Interviewer: What surface does the binder cover?

Designer: A mostly helical patch, with acidic and aromatic side chains, on a hemerythrin-like domain-containing protein from Candidatus Falkowbacteria. Every structure and outcome here is computed, not measured.

Interviewer: The target reads: MPLLEWKDDYSVGVEEFDRQHKKMFGLINGLHDKMREKIMDKNDLEKLLAELSAYAEEHLKTEEKYFALYDYPQKEAHAKTHDTYREKIRDFMAAEQDHFASFEIMDFLEDWWLGHVITMDKAYEPFFKEKIKP

The starting nanobody, our first reference, reads: QVQLQESGGGLVQAGGSLRLSCAASGTSFSLRYMGWYRQAPGKERELVAGIRKNGDTMYADSVKSRFTISRDNAKNTVYLQMNSLKPEDTAVYYCAAQLSRTNREVYWGQGTQVTVSS

This is the structural model for those sequences.
């Protein structure tokens, strides 16, 4: 059973964002699978985090672009939560690997991404579902 | 202050088994992470096994399938069942724990010697 299982009620009503959220869950599940296979050293952890973070940044930028394009009323509050995520990832990447680092990053990714999707991203569904056309 | 007390180390023949225990005191809450490190003479201390509050585990490749980490959250106690012991498992084993997300300090036990004779 995967660490993060996609459920239909996580949809935000925008197919592109749903696809990207599913991809993020998949990347997090992949990292979790590798953590279960063995304790990762600093180099392996950094490489995996960099790959995951590159995709995450593209996704966050895509959402922020749509917030600006459509003038989403909560765009500033939402983008602040993205900045909190960016700061946490930057801090993990910059720090010396410490004890339990693999557990710490997994707890953060699991909590942040599921929580963000079902609260902050879900909140923009009523606004965007009528504004974004195929 | 969180204090960690190990027990269960000793001398054992190769192929034998030992069960290490580590009890935490000084807190009524379940610890965020618990684990076992070991340090052989002339080597760096290495993480052997770790366990999250929810029971999720990780293991070093060298002990996978032979060692089992478990925890009793109500007793704030972590266990390491060590089976099929090899001479290369000889080390001082240290219990380690992290209290919470806001107190990320790692607490250490005094260490318990495990010696595996051939």
């Amino acid at each position: 059973m995967p660490l993060l299982e996609w459920k239909d009620d996580y949809s935000v009503g925008v197919e592109e964002f749903d696809r990207q959220h599913k991809k993020m869950f998949g990347l997090i599940n992949g990292l979790h699978d590798k953590m279960r296979e063995k304790i990762m050293d600093k180099n392996d952890l950094e490489k995996l985090l960099a790959e995951l973070s590159a995709y995450a940044e593209e996704h966050l930028k895509t959402e922020e672009k749509y917030f600006a394009l459509y003038d989403y009323p909560q765009k500033e509050a939402h983008a602040k939560t993205h900045d909190t995520y960016r700061e946490k990832i930057r801090d993990f990447m910059a720090a010396e690997q410490d004890h339990f680092a693999s557990f710490e990053i997994m707890d953060f990714l699991e909590d942040w991404w599921l929580g963000h999707v079902i609260t902050m991203d879900k909140a923009y569904e009523p606004f965007f579902k009528e504004k974004i056309k195929p | 202050q969180v204090q960690l007390q190990e027990s269960g180390g000793g001398l054992v023949q190769a192929g034998g088994s030992l069960r290490l225990s580590c009890a935490a005191s000084g807190t009524s809450f379940s610890l965020r992470y618990m684990g076992w490190y070991r340090q052989a003479p002339g080597k760096e201390r290495e993480l052997v096994a770790g366990i999250r509050k929810n029971g999720d585990t990780m293991y070093a490749d060298s002990v996978k399938s032979r060692f089992t980490i478990s925890r009793d959250n109500a007793k704030n106690t972590v266990y390491l069942q060590m089976n099929s012991l090899k001479p290369e498992d000889t080390a001082v084993y240290y219990c380690a724990a992290q209290l919470s997300r806001t107190n990320r300090e790692v607490y250490w036990g005094q260490g318990t010697q495990v010696t595996v004779s051939s």

Numbering is sequential along each chain. Do tryptophan in place of the binder's Tyr33 and methionine in place of its Gln98 strengthen binding?

Designer: No, predicted binding weakens greatly. Tyr33, in CDR1, nestles against target Phe100, Phe103, Glu104 and Asp107, hydrogen-bonding to the last three. Gln98, in CDR3, hydrogen-bonds to target Glu104. The new design has no reliable placement, and neither substitution can be singled out.

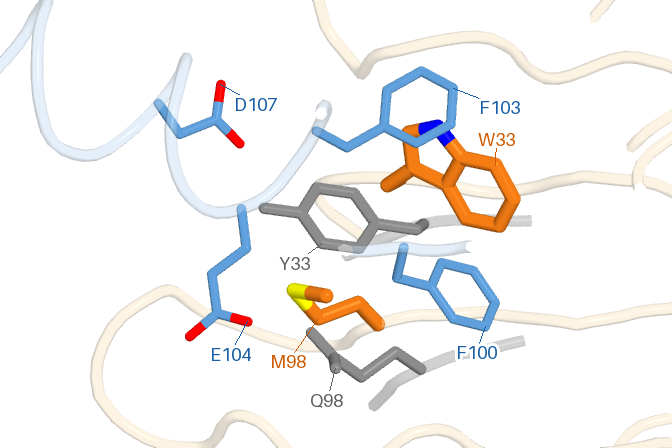
Tryptophan and methionine in place of Tyr33 and Gln98, near target Phe100, Phe103, Glu104 and Asp107, with old side chains gray, new ones orange and target residues blue. Here and below, any dashes link polar atoms that lie close in one sampled model; some don't hold up in repeat predictions, and the text doesn't count them.

Interviewer: Is binding better or worse with leucine in place of Tyr59 and threonine in place of Arg104?

Designer: Worse, the predictions say. Binder position 59, in CDR2, loses its backbone hydrogen bond with target Ile39, and position 104, in CDR3, loses salt bridges to target Asp98 and Glu104. Either loss could matter.

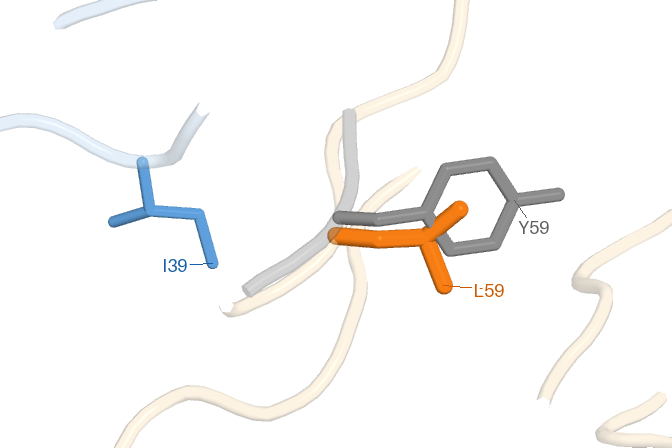
Leucine in place of Tyr59, near target Ile39.

Interviewer: Would isoleucine in place of Gly35 disrupt binding?

Designer: Yes, severely, as modelled. This CDR1 glycine just grazes target Phe100, and with isoleucine no trustworthy arrangement emerges. There may be no room for a large side chain.

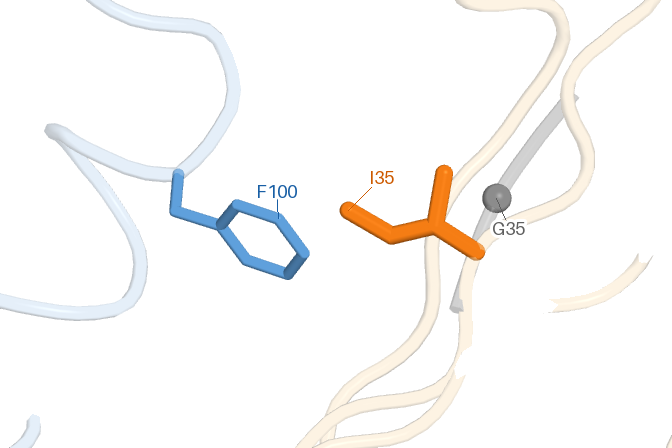
Isoleucine in place of Gly35, near target Phe100.

Interviewer: Verdict on asparagine in place of Arg104?

Designer: Predicted to be detrimental. The salt bridges to target Asp98 and Glu104 go, leaving only a faint contact with Glu104. Like threonine, asparagine is short and uncharged, which probably suits these acids poorly.

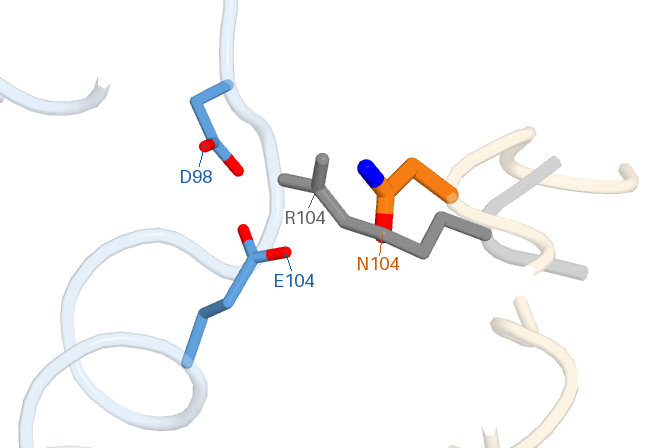
Asparagine in place of Arg104, near target Asp98 and Glu104.

Interviewer: Do phenylalanine in place of Met34 and alanine in place of Thr57 improve binding, or are they a liability?

Designer: They improve predicted binding, and this design becomes the reference. Binder position 34, in CDR1, skims target Phe100 before and after. Position 57, in CDR2, still brushes target Arg36 but no longer Phe103. Such slight contacts don't explain the gain or show which substitution supplies it.

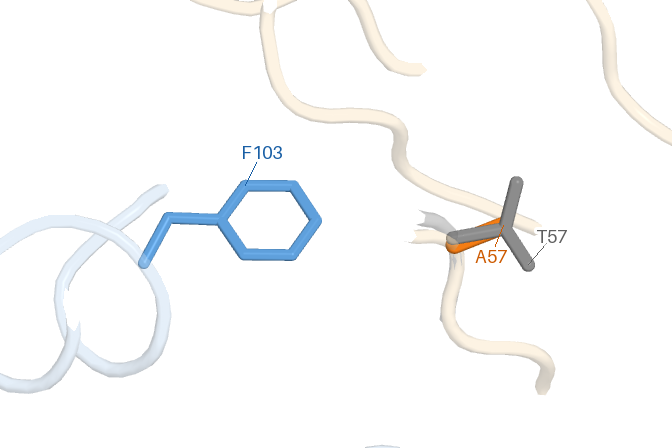
Alanine in place of Thr57, near target Phe103.

Interviewer: Would a design with arginine in place of Gln98 be preferred over the reference?

Designer: Yes, it is expected to bind better and becomes the reference. Arginine keeps the packing on target Phe100 and trades a hydrogen bond to Glu104 for salt bridges to Asp98 and Glu104. Binder Arg101 also settles against target Glu104 and Asp107. The charge pairing plausibly outweighs the loss of binder Tyr59's backbone bond and some packing on target His99.

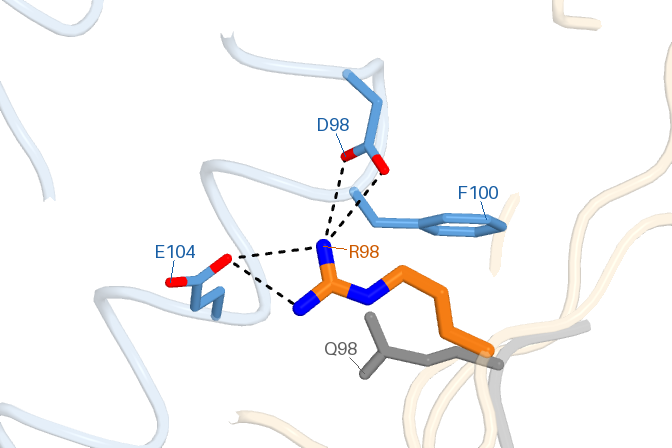
Arginine in place of Gln98, near target Asp98, Phe100 and Glu104.

Interviewer: Does lysine in place of Arg101 bring stronger binding?

Designer: No, computed binding weakens. This CDR3 arginine lies against target Glu104, Asp107 and Phe108, whereas lysine scarcely reaches target Asp111. The charge is the same, so arginine's broad, flat tip may be what counts.

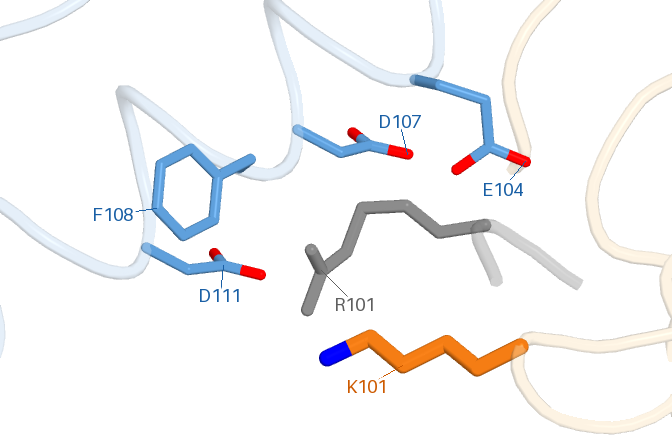
Lysine in place of Arg101, near target Glu104, Asp107, Phe108 and Asp111.

Interviewer: Does binding get worse or better with valine in place of Tyr59?

Designer: Most likely neither, by prediction, so the reference stays. Tyrosine now only brushes target Lys38 and Ile39, and valine brushes Ile39, so there seems little to lose.

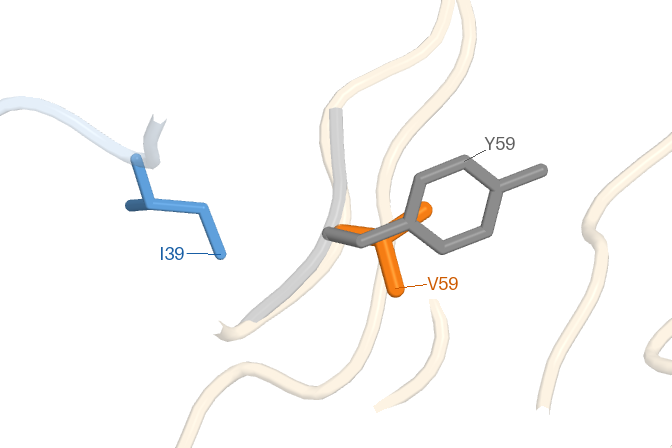
Valine in place of Tyr59, near target Ile39.

Interviewer: Would leucine in place of Phe34 and tyrosine in place of Arg104 disrupt binding?

Designer: Yes, the predicted disruption is large. Leucine skims target Phe100 as phenylalanine does. Tyrosine packs against target Glu104 and hydrogen-bonds to it, but forms no salt bridge, and binder Arg101 ends up near the like-charged target Lys88. Losing the charge may contribute, though leucine's share is unknown.

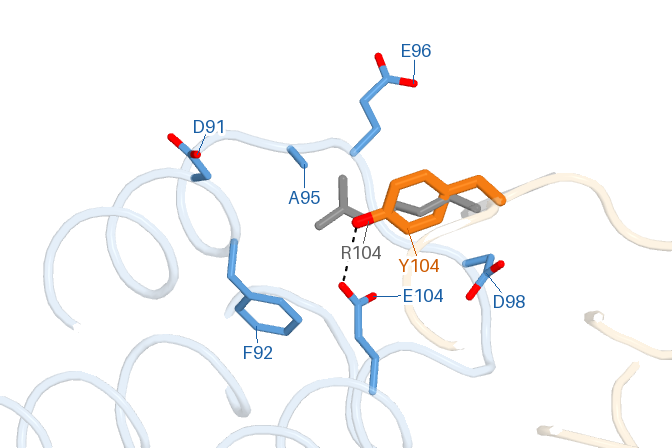
Tyrosine in place of Arg104, near target residues including Asp98 and Glu104.

Interviewer: Verdict on arginine in place of Phe34 with tyrosine in place of Asp56?

Designer: Highly detrimental, as computed. Asp56, in CDR2, hydrogen-bonds to target His32, while tyrosine merely rests against His32 and Leu3. Binder position 34 still hardly meets the target, but it usually faces a nanobody's core, where a charge could be costly.

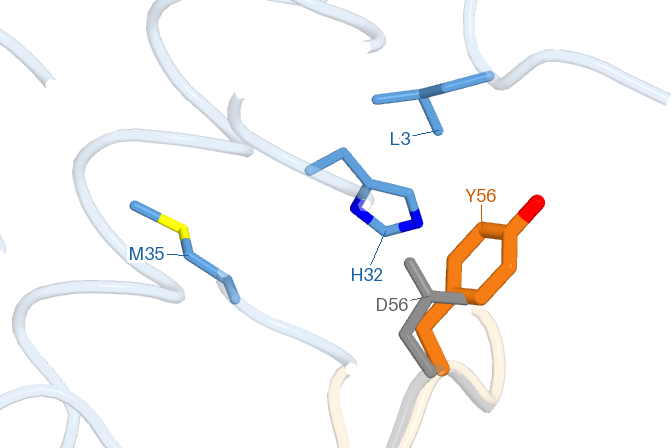
Tyrosine in place of Asp56, near target Leu3, His32 and Met35.

Interviewer: Are lysine in place of Gly35 and lysine in place of Arg101 an improvement or a liability?

Designer: A serious predicted liability. Binder Lys35 contacts target Phe100 and Phe103 and hydrogen-bonds to the His99 backbone. Binder Lys101 forms a salt bridge to target Asp111 but gives up arginine's packing. Since Lys101 alone costs less, bulk at position 35 probably adds harm despite the new contacts.

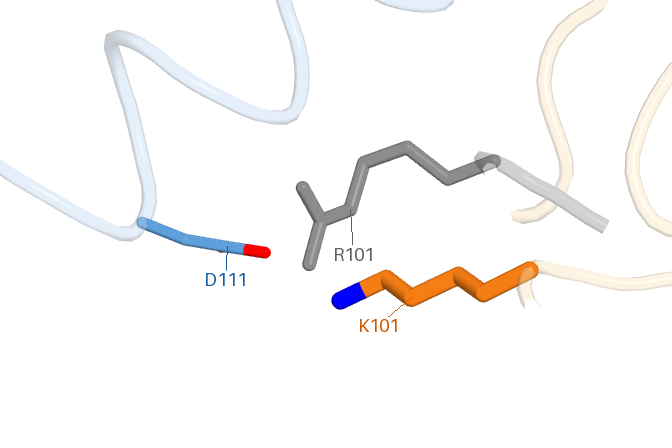
Lysine in place of Arg101, near target Asp111, with the old binder laid onto the new pose.

Interviewer: Would asparagine in place of Asp56 with lysine in place of Arg104 be preferred?

Designer: No, the reference is expected to bind far better. Lysine keeps the salt bridge to target Glu104. Asparagine removes a like-charge encounter with target Glu110 but loses the hydrogen bond to His32, and binder Arg101 again nears target Lys88. The lost bond is a suspect, though the substitutions aren't separated.

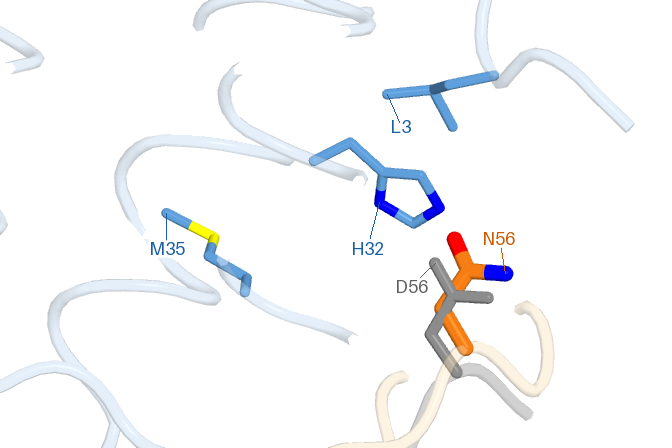
Asparagine in place of Asp56, near target Leu3, His32 and Met35.

Interviewer: Do tyrosine in place of Met58 and glycine in place of Arg101 strengthen binding?

Designer: No, modelled binding weakens sharply. Met58, in CDR2, lies against target Ile39 and Phe103. Tyrosine exchanges Ile39 for target His32, Met35 and Arg36, hydrogen-bonding to His32 while binder Asp56 lets go of it. Glycine makes no lasting contact. Tyrosine's additions apparently can't cover the losses.

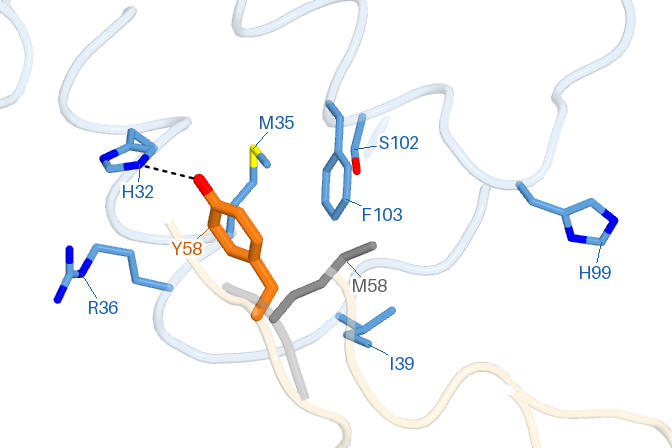
Tyrosine in place of Met58, near target residues including His32, Met35, Arg36, Ile39 and Phe103.

Interviewer: Better or worse with methionine in place of Arg52 and tyrosine in place of Arg101?

Designer: Much worse, in prediction, with no dependable binding arrangement. Arg52, in CDR2, leans on target Phe103 and forms salt bridges to Asp107 and Glu110. Removing two positive charges from this acidic face is a plausible cause.

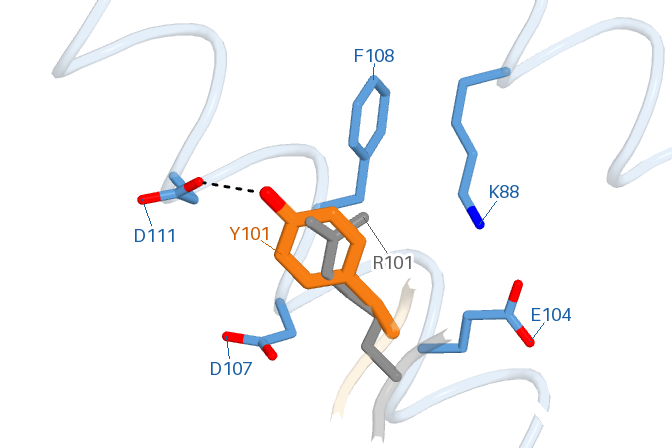
Tyrosine in place of Arg101, near target Lys88, Glu104, Asp107, Phe108 and Asp111.

Interviewer: Would arginine in place of Tyr33 and histidine in place of Arg101 disrupt binding?

Designer: Yes, predicted binding suffers greatly, and the binder's position becomes uncertain. Both original residues pack against target Glu104 and Asp107, and Tyr33 also meets Phe100 and Phe103. Adding an arginine evidently isn't enough, though either substitution could be responsible.

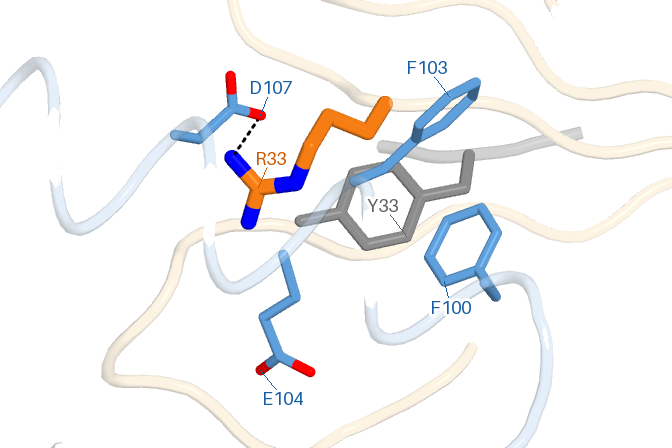
Arginine in place of Tyr33, near target Phe100, Phe103, Glu104 and Asp107.

Interviewer: Which design is best overall?

Designer: The one carrying phenylalanine in place of Met34, alanine in place of Thr57 and arginine in place of Gln98. It is predicted to bind far better than the start, with a confidently modelled interface.

Its sequence is: QVQLQESGGGLVQAGGSLRLSCAASGTSFSLRYFGWYRQAPGKERELVAGIRKNGDAMYADSVKSRFTISRDNAKNTVYLQMNSLKPEDTAVYYCAARLSRTNREVYWGQGTQVTVSS

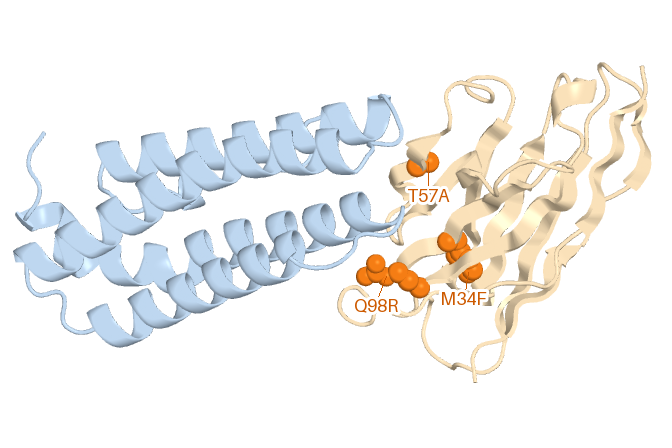
The final complex, target pale blue and binder pale orange, with side chains that differ from the start as orange spheres.

Interviewer: What does this target want from a binder?

Designer: The predictions favor arginines at binder positions 52, 98, 101 and 104, facing target Asp98, Glu104, Asp107 and Glu110, with Arg101 contributing through packing. They favor a small residue at 35 and the pairing of Phe34 with Ala57, while position 59 tolerates valine.

Binder Tyr33 supplies a hydrogen-bonding ring against target Phe100 and Phe103, Met58 a flexible hydrophobic chain against Ile39 and Phe103, and Asp56 a hydrogen bond to His32. Keeping these three looks prudent, though they change only alongside other substitutions. The predictions argue against bulk at 35, short uncharged residues at 104, and assuming that lysine can stand in for arginine.